# Mutating a nanobody against a clostridial copper amine oxidase N-terminal domain-containing protein

Target sequence: MTVKVNGKEISFPDQQPYLNKDGRTMVPVRFISESLGAKVSWDEKTKTVTITGKDRAGESRTVKLKIGENKAVINGKAVTFDTRAEFKNGRTMVPLRFVSEVLGAKVTWDQNTKTVDINE

Starting nanobody, numbered sequentially like the target: QVQLVESGGGVVQAGGSLRLSCAASGSGFSIIALAWYRQAPGNVRRLVAAIMRNSGATNYEDSVRGRFTISRDNAENTVSLQMNSLKPEDTAIYYCNVEYYDYSRGYFTYSWGQGTQVTVSS

Predicted complex (target, then binder):
């Protein structure tokens, strides 16, 4: 599986996408979010990742997710998933469905190249 | 929407074998991963095995490793679970699950089958 953001392939030097113990495809959220121009911060005390940026309409988007929880809060509204955010090999990993719903970008799949294309 | 139909469940003696099958139908999707879950009475639904469509990489629950084998047929959009050396504690409703990209909606999502009962008698 390859991931491109605005036409540029994203390198995953520490952790490649994988199937987790819940059978979900997990991807690194930080590199993808930063490639889209979002600010990503970590709060060690609360184990919370905060992603701040803009959606496709240019409106502010704040995403909060906590490692080990099966939910994210997007502009104050909770979205739940059937798996949990994970920390693996130094990276915050999230399910593919999370990427589709939370980044405020267009997400497409190219079956021929096995590529997730993410464009703002 | 992807529609999933499980088959192959039933009643079997301990030590026996069963093969579950699940067919994904519909249009406008690409499968990313396929899985089997199970739910015993009074318990939450848990992963049994999963397989990535393209690489064939697998993940098994520890209690079934070496006894169960997940496989897929990419041409037929099917996933199978060969269950050998069955034990009474394998008794559960088994559910097919498919992770896919929905081209009409433009996102990744999941679909569940209706479930098939497996009963292992001692």
């Amino acid at each position: 599986m390859t991931v491109k953001v605005n036409g540029k392939e994203i390198s995953f030097p520490d952790q490649q996408p994988y199937l987790n113990k819940d059978g979900r495809t997990m991807v690194p959220v930080r590199f993808i979010s930063e490639s889209l121009g979002a600010k990503v911060s970590w709060d060690e005390k609360t184990k919370t990742v905060t992603i701040t940026g803009k959606d496709r309409a240019g409106e502010s988007r704040t995403v909060k997710l906590k490692i080990g929880e099966n939910k994210a809060v997007i502009n104050g509204k909770a979205v739940t998933f059937d798996t949990r955010a994970e920390f693996k090999n130094g990276r915050t990993m999230v399910p593919l469905r999370f990427v589709s719903e939370v980044l405020g970008a267009k997400v497409t799949w190219d079956q021929n190249t096995k590529t997730v294309d993410i464009n703002e | 929407q992807v529609q999933l139909v499980e088959s192959g469940g039933g009643v079997v003696q301990a030590g026996g074998s069963l093969r579950l099958s699940c067919a994904a139908s519909g249009s406008g999707f690409s499968i990313i991963a396929l899985a089997w879950y199970r739910q015993a009475p009074g318990n939450v639904r848990r992963l049994v095995a999963a397989i990535m469509r393209n690489s064939g990489a697998t993940n098994y629950e520890d209690s079934v490793r070496g006894r169960f084998t997940i496989s897929r047929d990419n041409a037929e959009n099917t996933v199978s679970l060969q269950m050998n050396s069955l034990k009474p504690e394998d008794t559960a409703i088994y559910y097919c699950n498919v992770e896919y990209y929905d081209y009409s909606r433009g996102y990744f999502t999941y679909s569940w089958g209706q479930g098939t009962q497996v009963t292992v008698s001692s």

All structures and outcomes below were computed, and none was confirmed by experiment.

## Tyrosine 101 to asparagine and tyrosine 103 to arginine

This candidate was predicted to be very harmful. Both tyrosines, in the binder's CDR3 loop, had packed against a target strand and hydrogen-bonded to its backbone, at Val107 and Trp109 respectively. The mutant could not be placed reliably, perhaps because neither polar replacement offered comparable packing.

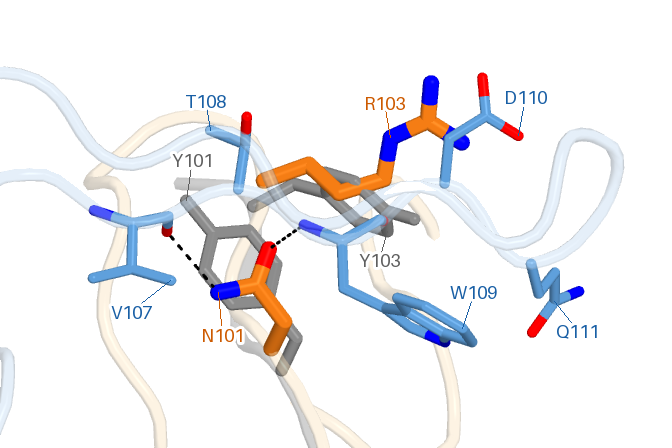
Tyrosine 101 to asparagine and tyrosine 103 to arginine near target Val107 to Gln111, with old side chains gray, new ones orange and target residues blue. These views use one predicted model apiece and draw its polar contacts as dashes; the text counts only contacts that most of the models share.

## Asparagine 54 to serine and threonine 109 to valine

These mutations were predicted to be harmful. Binder Asn54, in CDR2, had rested against target Lys114, while binder Thr109 only grazed target Arg97. No dependable complex emerged, leaving the cause unclear.

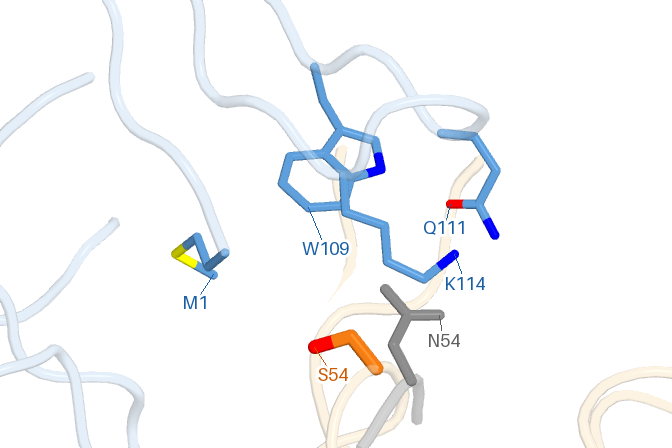
Asparagine 54 to serine near target Trp109, Gln111 and Lys114.

## Isoleucine 31 to phenylalanine and alanine 50 to proline

A harmful effect was predicted, so the starting design remained the incumbent. Binder Ile31 had brushed target Gln111, and binder Ala50 target Leu19 and Gly23. The candidate's placement was uncertain. Proline, which lacks a backbone amide hydrogen, may have disturbed the base of CDR2.

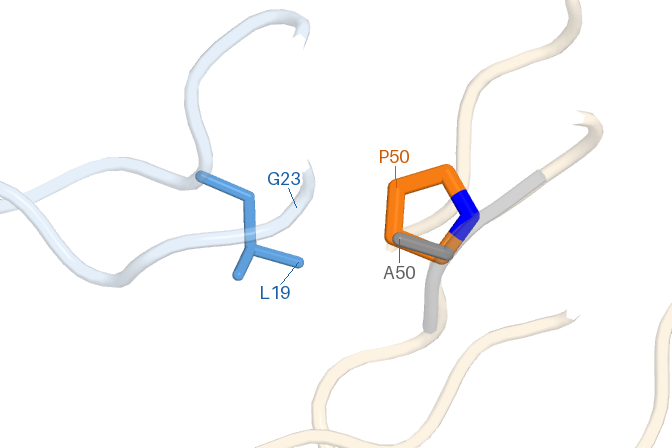
Alanine 50 to proline beside target Leu19 and Gly23.

## Asparagine 97 to aspartate and tyrosine 101 to methionine

This CDR3 pair was predicted to be harmless but no improvement, and was not kept. Aspartate turned a hydrogen bond with target Arg24 into a salt bridge. Methionine preserved the packing on target Val107, Thr108 and Trp109 but lost tyrosine's bond to the strand's backbone. Gain and loss may have cancelled, or both may have mattered little.

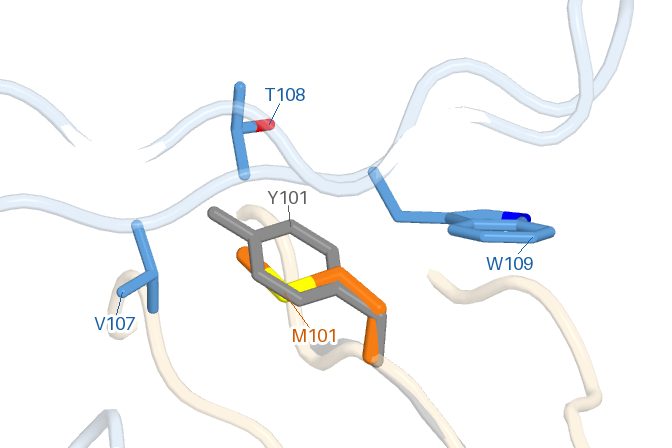
Tyrosine 101 to methionine beside target Val107, Thr108 and Trp109.

## Tyrosine 101 to phenylalanine and tyrosine 110 to asparagine

Predicted to be helpful, this candidate became the incumbent. Phenylalanine kept a ring against target Val107, Thr108 and Trp109, suggesting that the lost hydroxyl bond was dispensable. Binder Tyr110 had lain against target Arg24 and Arg97, whereas asparagine hydrogen-bonded to target Arg24 and Asp82. An amide both donates and accepts hydrogen bonds, which plausibly suited those opposite charges, though neither mutation was tested alone.

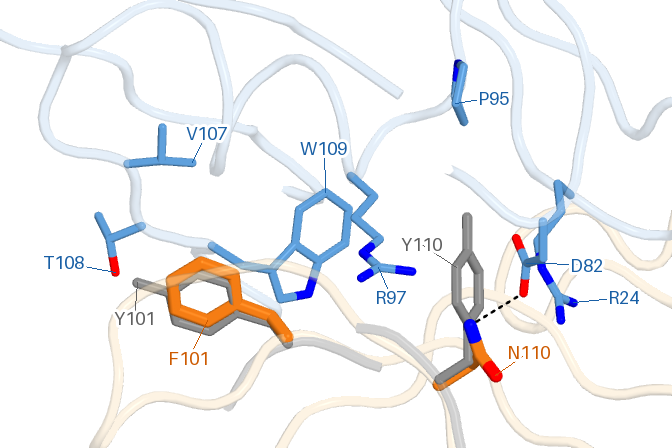
Tyrosine 101 to phenylalanine and tyrosine 110 to asparagine, with target Arg24, Asp82 and Val107 to Trp109.

## Arginine 53 to tyrosine, glycine 56 to proline and tyrosine 107 to leucine

Together these were predicted to be helpful, and all were carried forward. The contacts did not explain why. Binder position 53 still grazed target Gln111, position 56 made no lasting contact, and binder Leu107 only skimmed Ser100 and Glu101 on a target helix. Proline may have steadied CDR2.

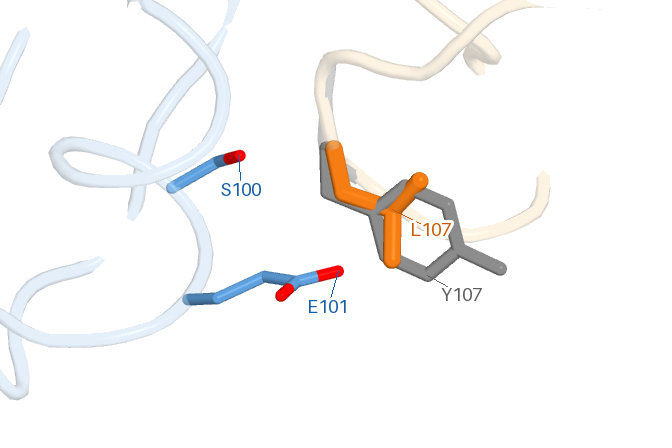
Tyrosine 107 to leucine near target Ser100 and Glu101.

## Asparagine 54 to tyrosine and phenylalanine 101 to threonine

The pair was predicted to be harmful. Tyrosine added packing on target Trp109 but gave up asparagine's hydrogen bond to target Gln111. Threonine bonded to the backbone of target Trp109, yet packed only on neighbouring Thr108, and binder Tyr103 lost its packing too. New hydrogen bonds, including some from binder Ser30, apparently could not make up for these losses.

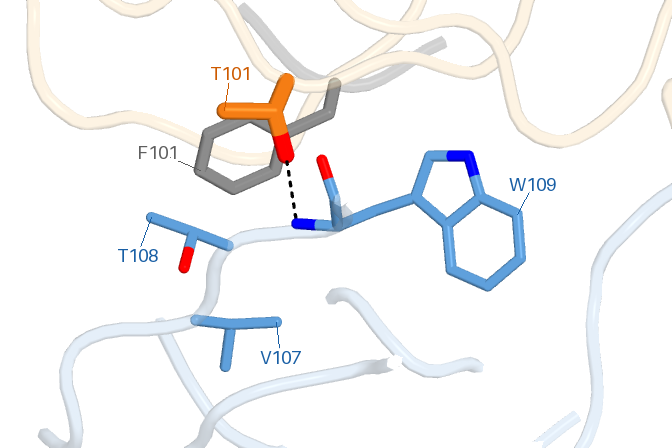
Phenylalanine 101 to threonine beside target Val107, Thr108 and Trp109.

## Isoleucine 32 to phenylalanine and asparagine 54 to alanine

Here the predicted effect was severely harmful. In CDR1, the bulkier binder Phe32 still met target Trp109 but exchanged target Thr25 for Met1 and Leu96. Alanine lost asparagine's contacts with target Gln111 and Lys114. Either a poorly fitting ring or the missing amide could have been responsible.

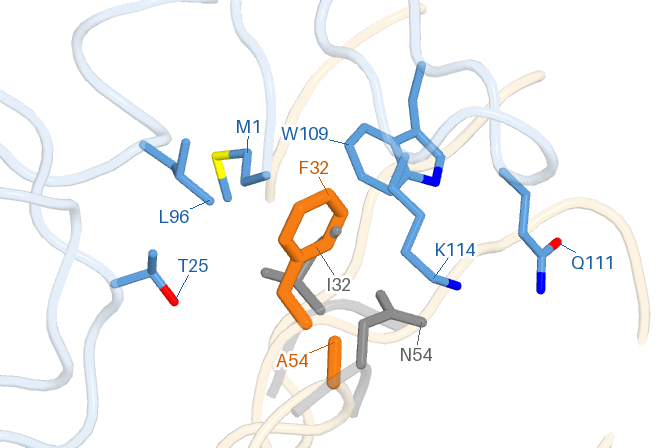
Isoleucine 32 to phenylalanine and asparagine 54 to alanine, with target Thr25, Leu96, Trp109, Gln111 and Lys114.

## Methionine 52 to arginine and asparagine 54 to serine

These CDR2 mutations were predicted to be very harmful. Methionine had covered target Tyr18 and Leu19, whereas arginine packed only on Tyr18. Binder Ser54 stayed against target Lys114 and gained a backbone hydrogen bond there, but the bond to target Gln111 disappeared. That loss, or a charge beside a hydrophobic patch, may have been costly.

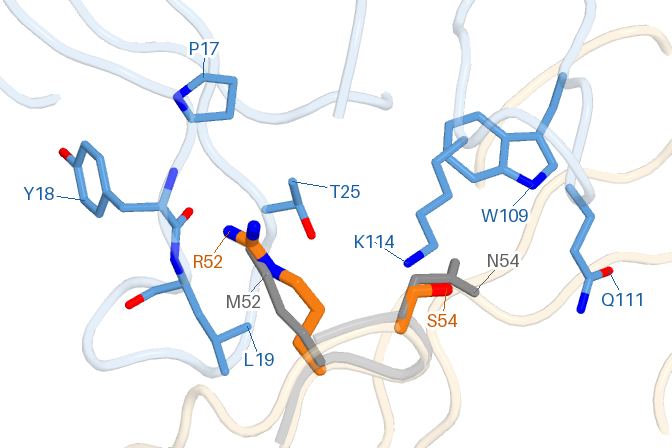
Methionine 52 to arginine and asparagine 54 to serine, with target Tyr18, Leu19, Gln111 and Lys114.

## Alanine 33 to glycine and phenylalanine 108 to glutamine

Modelling rated this candidate highly harmful and gave it no trustworthy placement. Binder Phe108 had nestled among target Leu96, Val107, Trp109 and Val116, a hydrophobic cluster probably ill suited to polar glutamine. Binder Ala33 had made only glancing contacts, though glycine could have loosened CDR1.

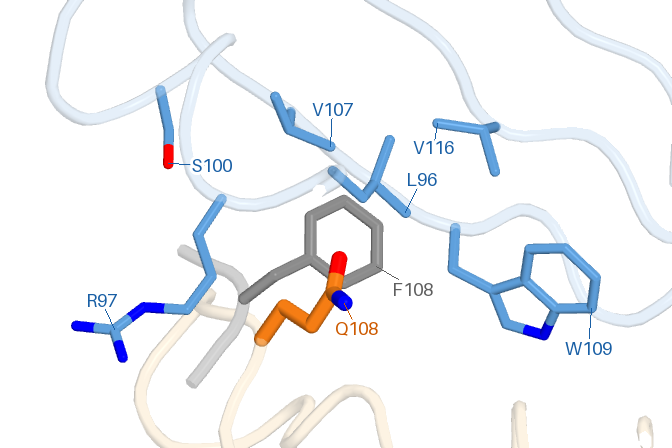
Phenylalanine 108 to glutamine among target Leu96, Val107, Trp109 and Val116.

## Isoleucine 51 to valine and phenylalanine 101 to aspartate

A strongly harmful effect was predicted, with no reliable arrangement of the complex. Binder Ile51 had scarcely reached target Leu19, making aspartate the likelier cause. It put a short, charged group, costly to remove from water, where a ring had covered target Val107 through Trp109.

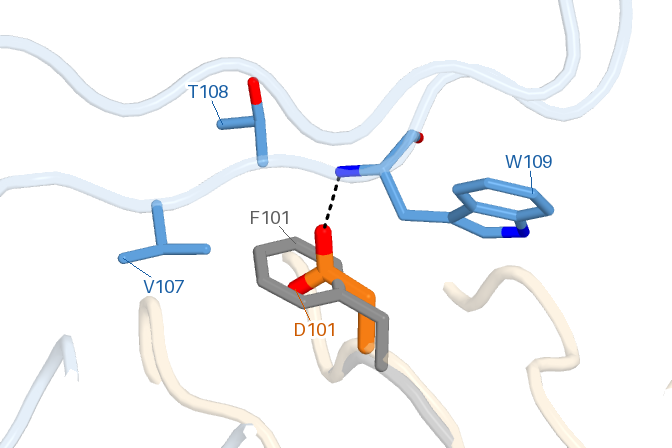
Phenylalanine 101 to aspartate beside target Val107, Thr108 and Trp109.

## Alanine 50 to lysine and tyrosine 53 to phenylalanine

This combination was predicted to be very harmful, and its position on the target was unresolved. In the incumbent, binder Ala50 sat directly against target Leu19, probably leaving no room for a long, charged lysine. Binder Tyr53 had only brushed target Gln111.

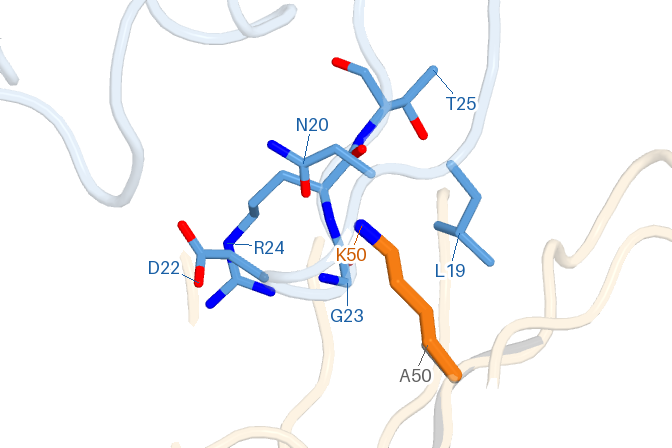
Alanine 50 to lysine, laid onto the incumbent's pose, near target Leu19, Asn20 and Asp22 to Thr25.

## Isoleucine 32 to valine, threonine 58 to tyrosine and glycine 106 to tyrosine

The trio came out as severely harmful in the prediction. Valine retained contact with target Thr25 and Trp109, binder Tyr58 stayed peripheral, and binder Tyr106 gained packing on target Lys106 and Thr108. CDR1 formed new hydrogen bonds, but binder Tyr103 stopped packing against target Trp109. The loops may have shifted unfavorably, although the contacts gave no clear explanation.

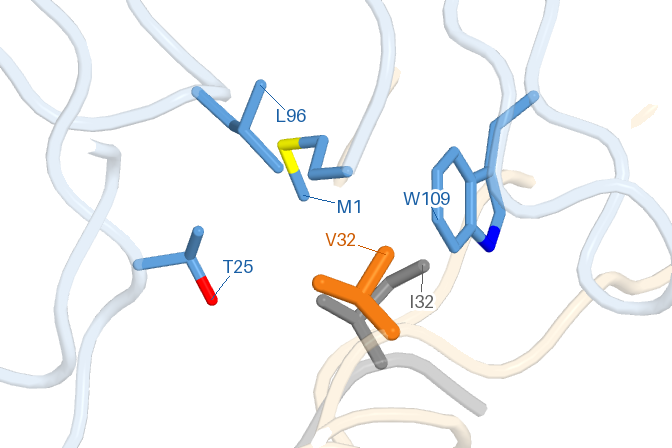
Isoleucine 32 to valine near target Met1, Thr25, Leu96 and Trp109.

## Alanine 33 to asparagine and methionine 52 to asparagine

This candidate was predicted to be helpful and replaced the incumbent. Where alanine had hardly reached the target, binder Asn33 packed against target Leu19 and hydrogen-bonded to target Thr25. Meanwhile binder Asn52 gave up methionine's packing, and binder Glu99 lost its contacts with the side chain of target Thr25. Position 33 seemed to take over this patch, so the mutations may have worked as a pair.

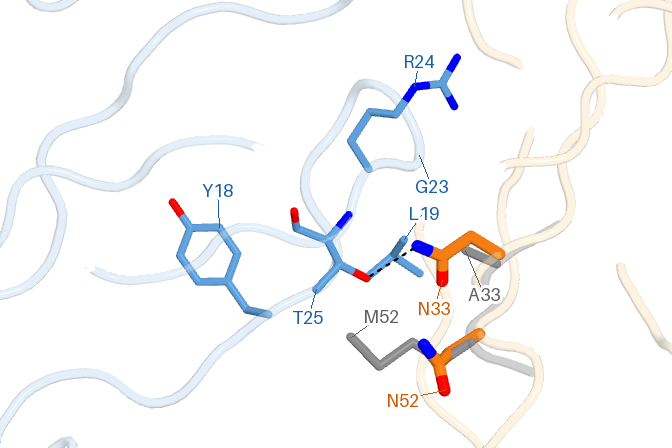
Alanine 33 to asparagine and methionine 52 to asparagine, with target Tyr18, Leu19 and Thr25.

## Asparagine 33 to alanine, asparagine 54 to serine and phenylalanine 101 to tyrosine

These were predicted to be very harmful. Alanine surrendered the hold on target Leu19 and Thr25, now without binder Met52 to cover the leucine, and serine lost the bond to target Gln111. Tyrosine regained its bond to the backbone of target Val107, and binder Glu99 its bond to target Thr25, apparently without compensating.

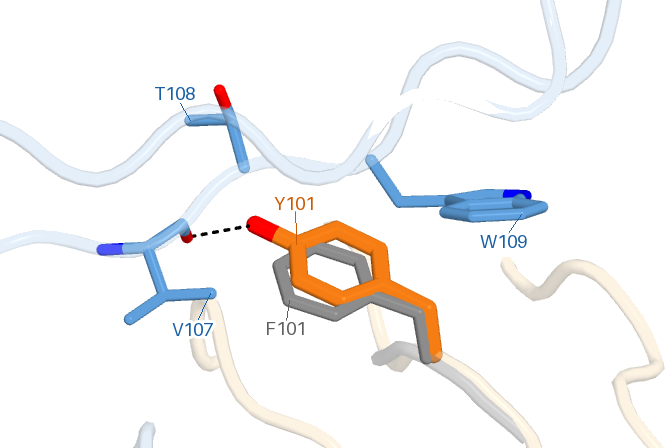
Phenylalanine 101 to tyrosine beside target Val107, Thr108 and Trp109.

## Asparagine 54 to threonine, asparagine 59 to glutamine and leucine 107 to aspartate

The prediction marked this set as highly harmful and yielded no convincing complex. Binder Asn54 and Asn59 had bonded to target Gln111 and the backbone of target Asn20 respectively, contacts likely sensitive to side-chain length. Aspartate might also have been repelled by target Glu101.

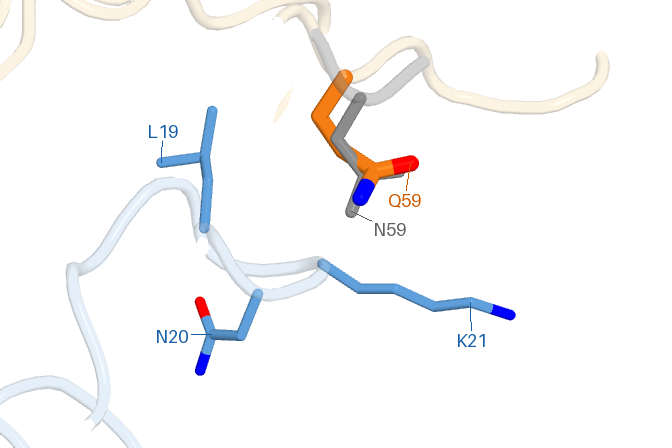
Asparagine 59 to glutamine near target Leu19, Asn20 and Lys21.

## Serine 30 to threonine, isoleucine 32 to leucine and asparagine 110 to arginine

This candidate was predicted to be strongly harmful. Threonine gained packing on target Trp109 and Gln111, but leucine lost isoleucine's contact with that tryptophan. Arginine formed a salt bridge with target Asp82 while bringing its positive charge close to target Arg24 and Arg97, so repulsion may have outweighed attraction.

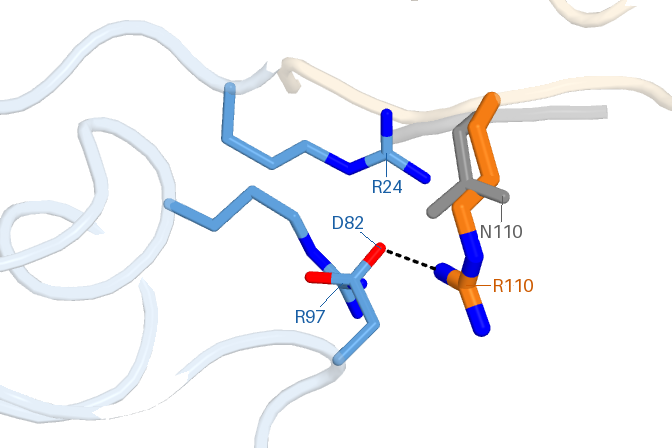
Asparagine 110 to arginine among target Arg24, Asp82 and Arg97.

## Isoleucine 32 to valine and phenylalanine 108 to serine

A very harmful outcome was predicted, and the binder could not be positioned with confidence. Small, polar serine presumably left the target's Leu96, Val107, Trp109 and Val116 cluster uncovered, while valine shortened another side chain that had rested on the same tryptophan.

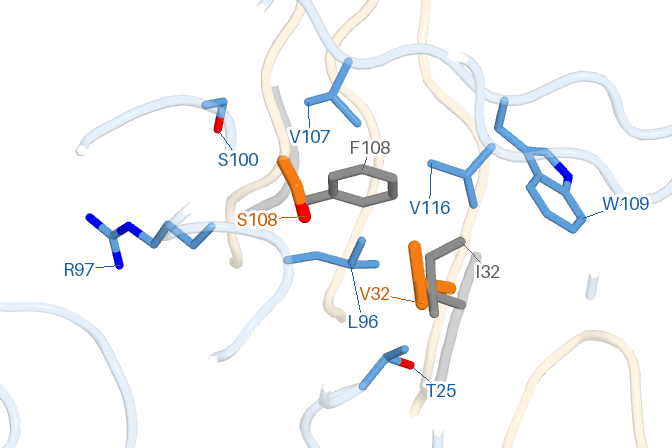
Phenylalanine 108 to serine and isoleucine 32 to valine, with target Thr25, Leu96, Val107, Trp109 and Val116.

## The final design and what the predictions favor

The best design was the candidate that introduced asparagine at binder positions 33 and 52, having inherited Tyr53, Pro56, Phe101, Leu107 and Asn110. It was predicted to be far better than the start, with a confidently modelled interface.

Final sequence: QVQLVESGGGVVQAGGSLRLSCAASGSGFSIINLAWYRQAPGNVRRLVAAINYNSPATNYEDSVRGRFTISRDNAENTVSLQMNSLKPEDTAIYYCNVEYFDYSRGLFTNSWGQGTQVTVSS

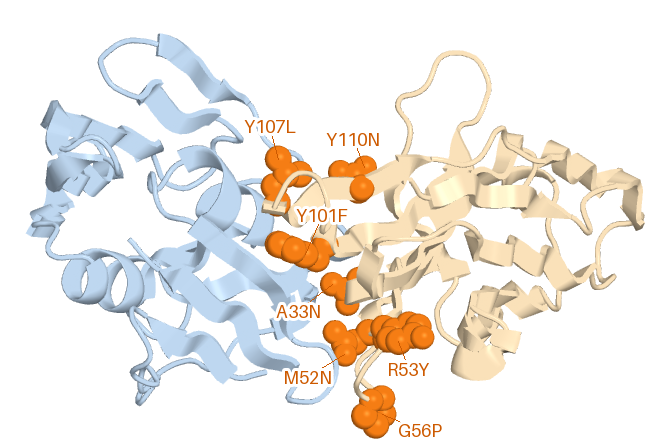
The final complex, with the target pale blue, the binder pale orange and side chains that differ from the start as orange spheres.

Because mutations always came in groups, preferences at single positions remain inferences. The predictions favor hydrophobic cover around target Trp109, supplied by binder Ile32, Phe101, Tyr103 and Phe108, with the last also reaching target Leu96, Val107 and Val116.

Around that core they favor neutral amides on the binder: Asn33, paired with Asn52, at target Leu19 and Thr25; Asn54 at target Gln111; Asn59 at the backbone of target Asn20; and Asn110 between target Arg24 and Asp82. Binder Tyr37, Leu47, Asn97 and Glu99 complete the modelled interface along target Lys21 to Thr25.

On the binder, the predictions disfavor small polar or charged residues at 101, polar replacements at 108, lysine or proline for the small Ala50, positive charge at 110, and even conservative substitutes for Ile32 or Asn54. Extra hydrogen bonds or salt bridges did not by themselves signal improvement, and the favored designs gained polar contacts while keeping the aromatic packing intact.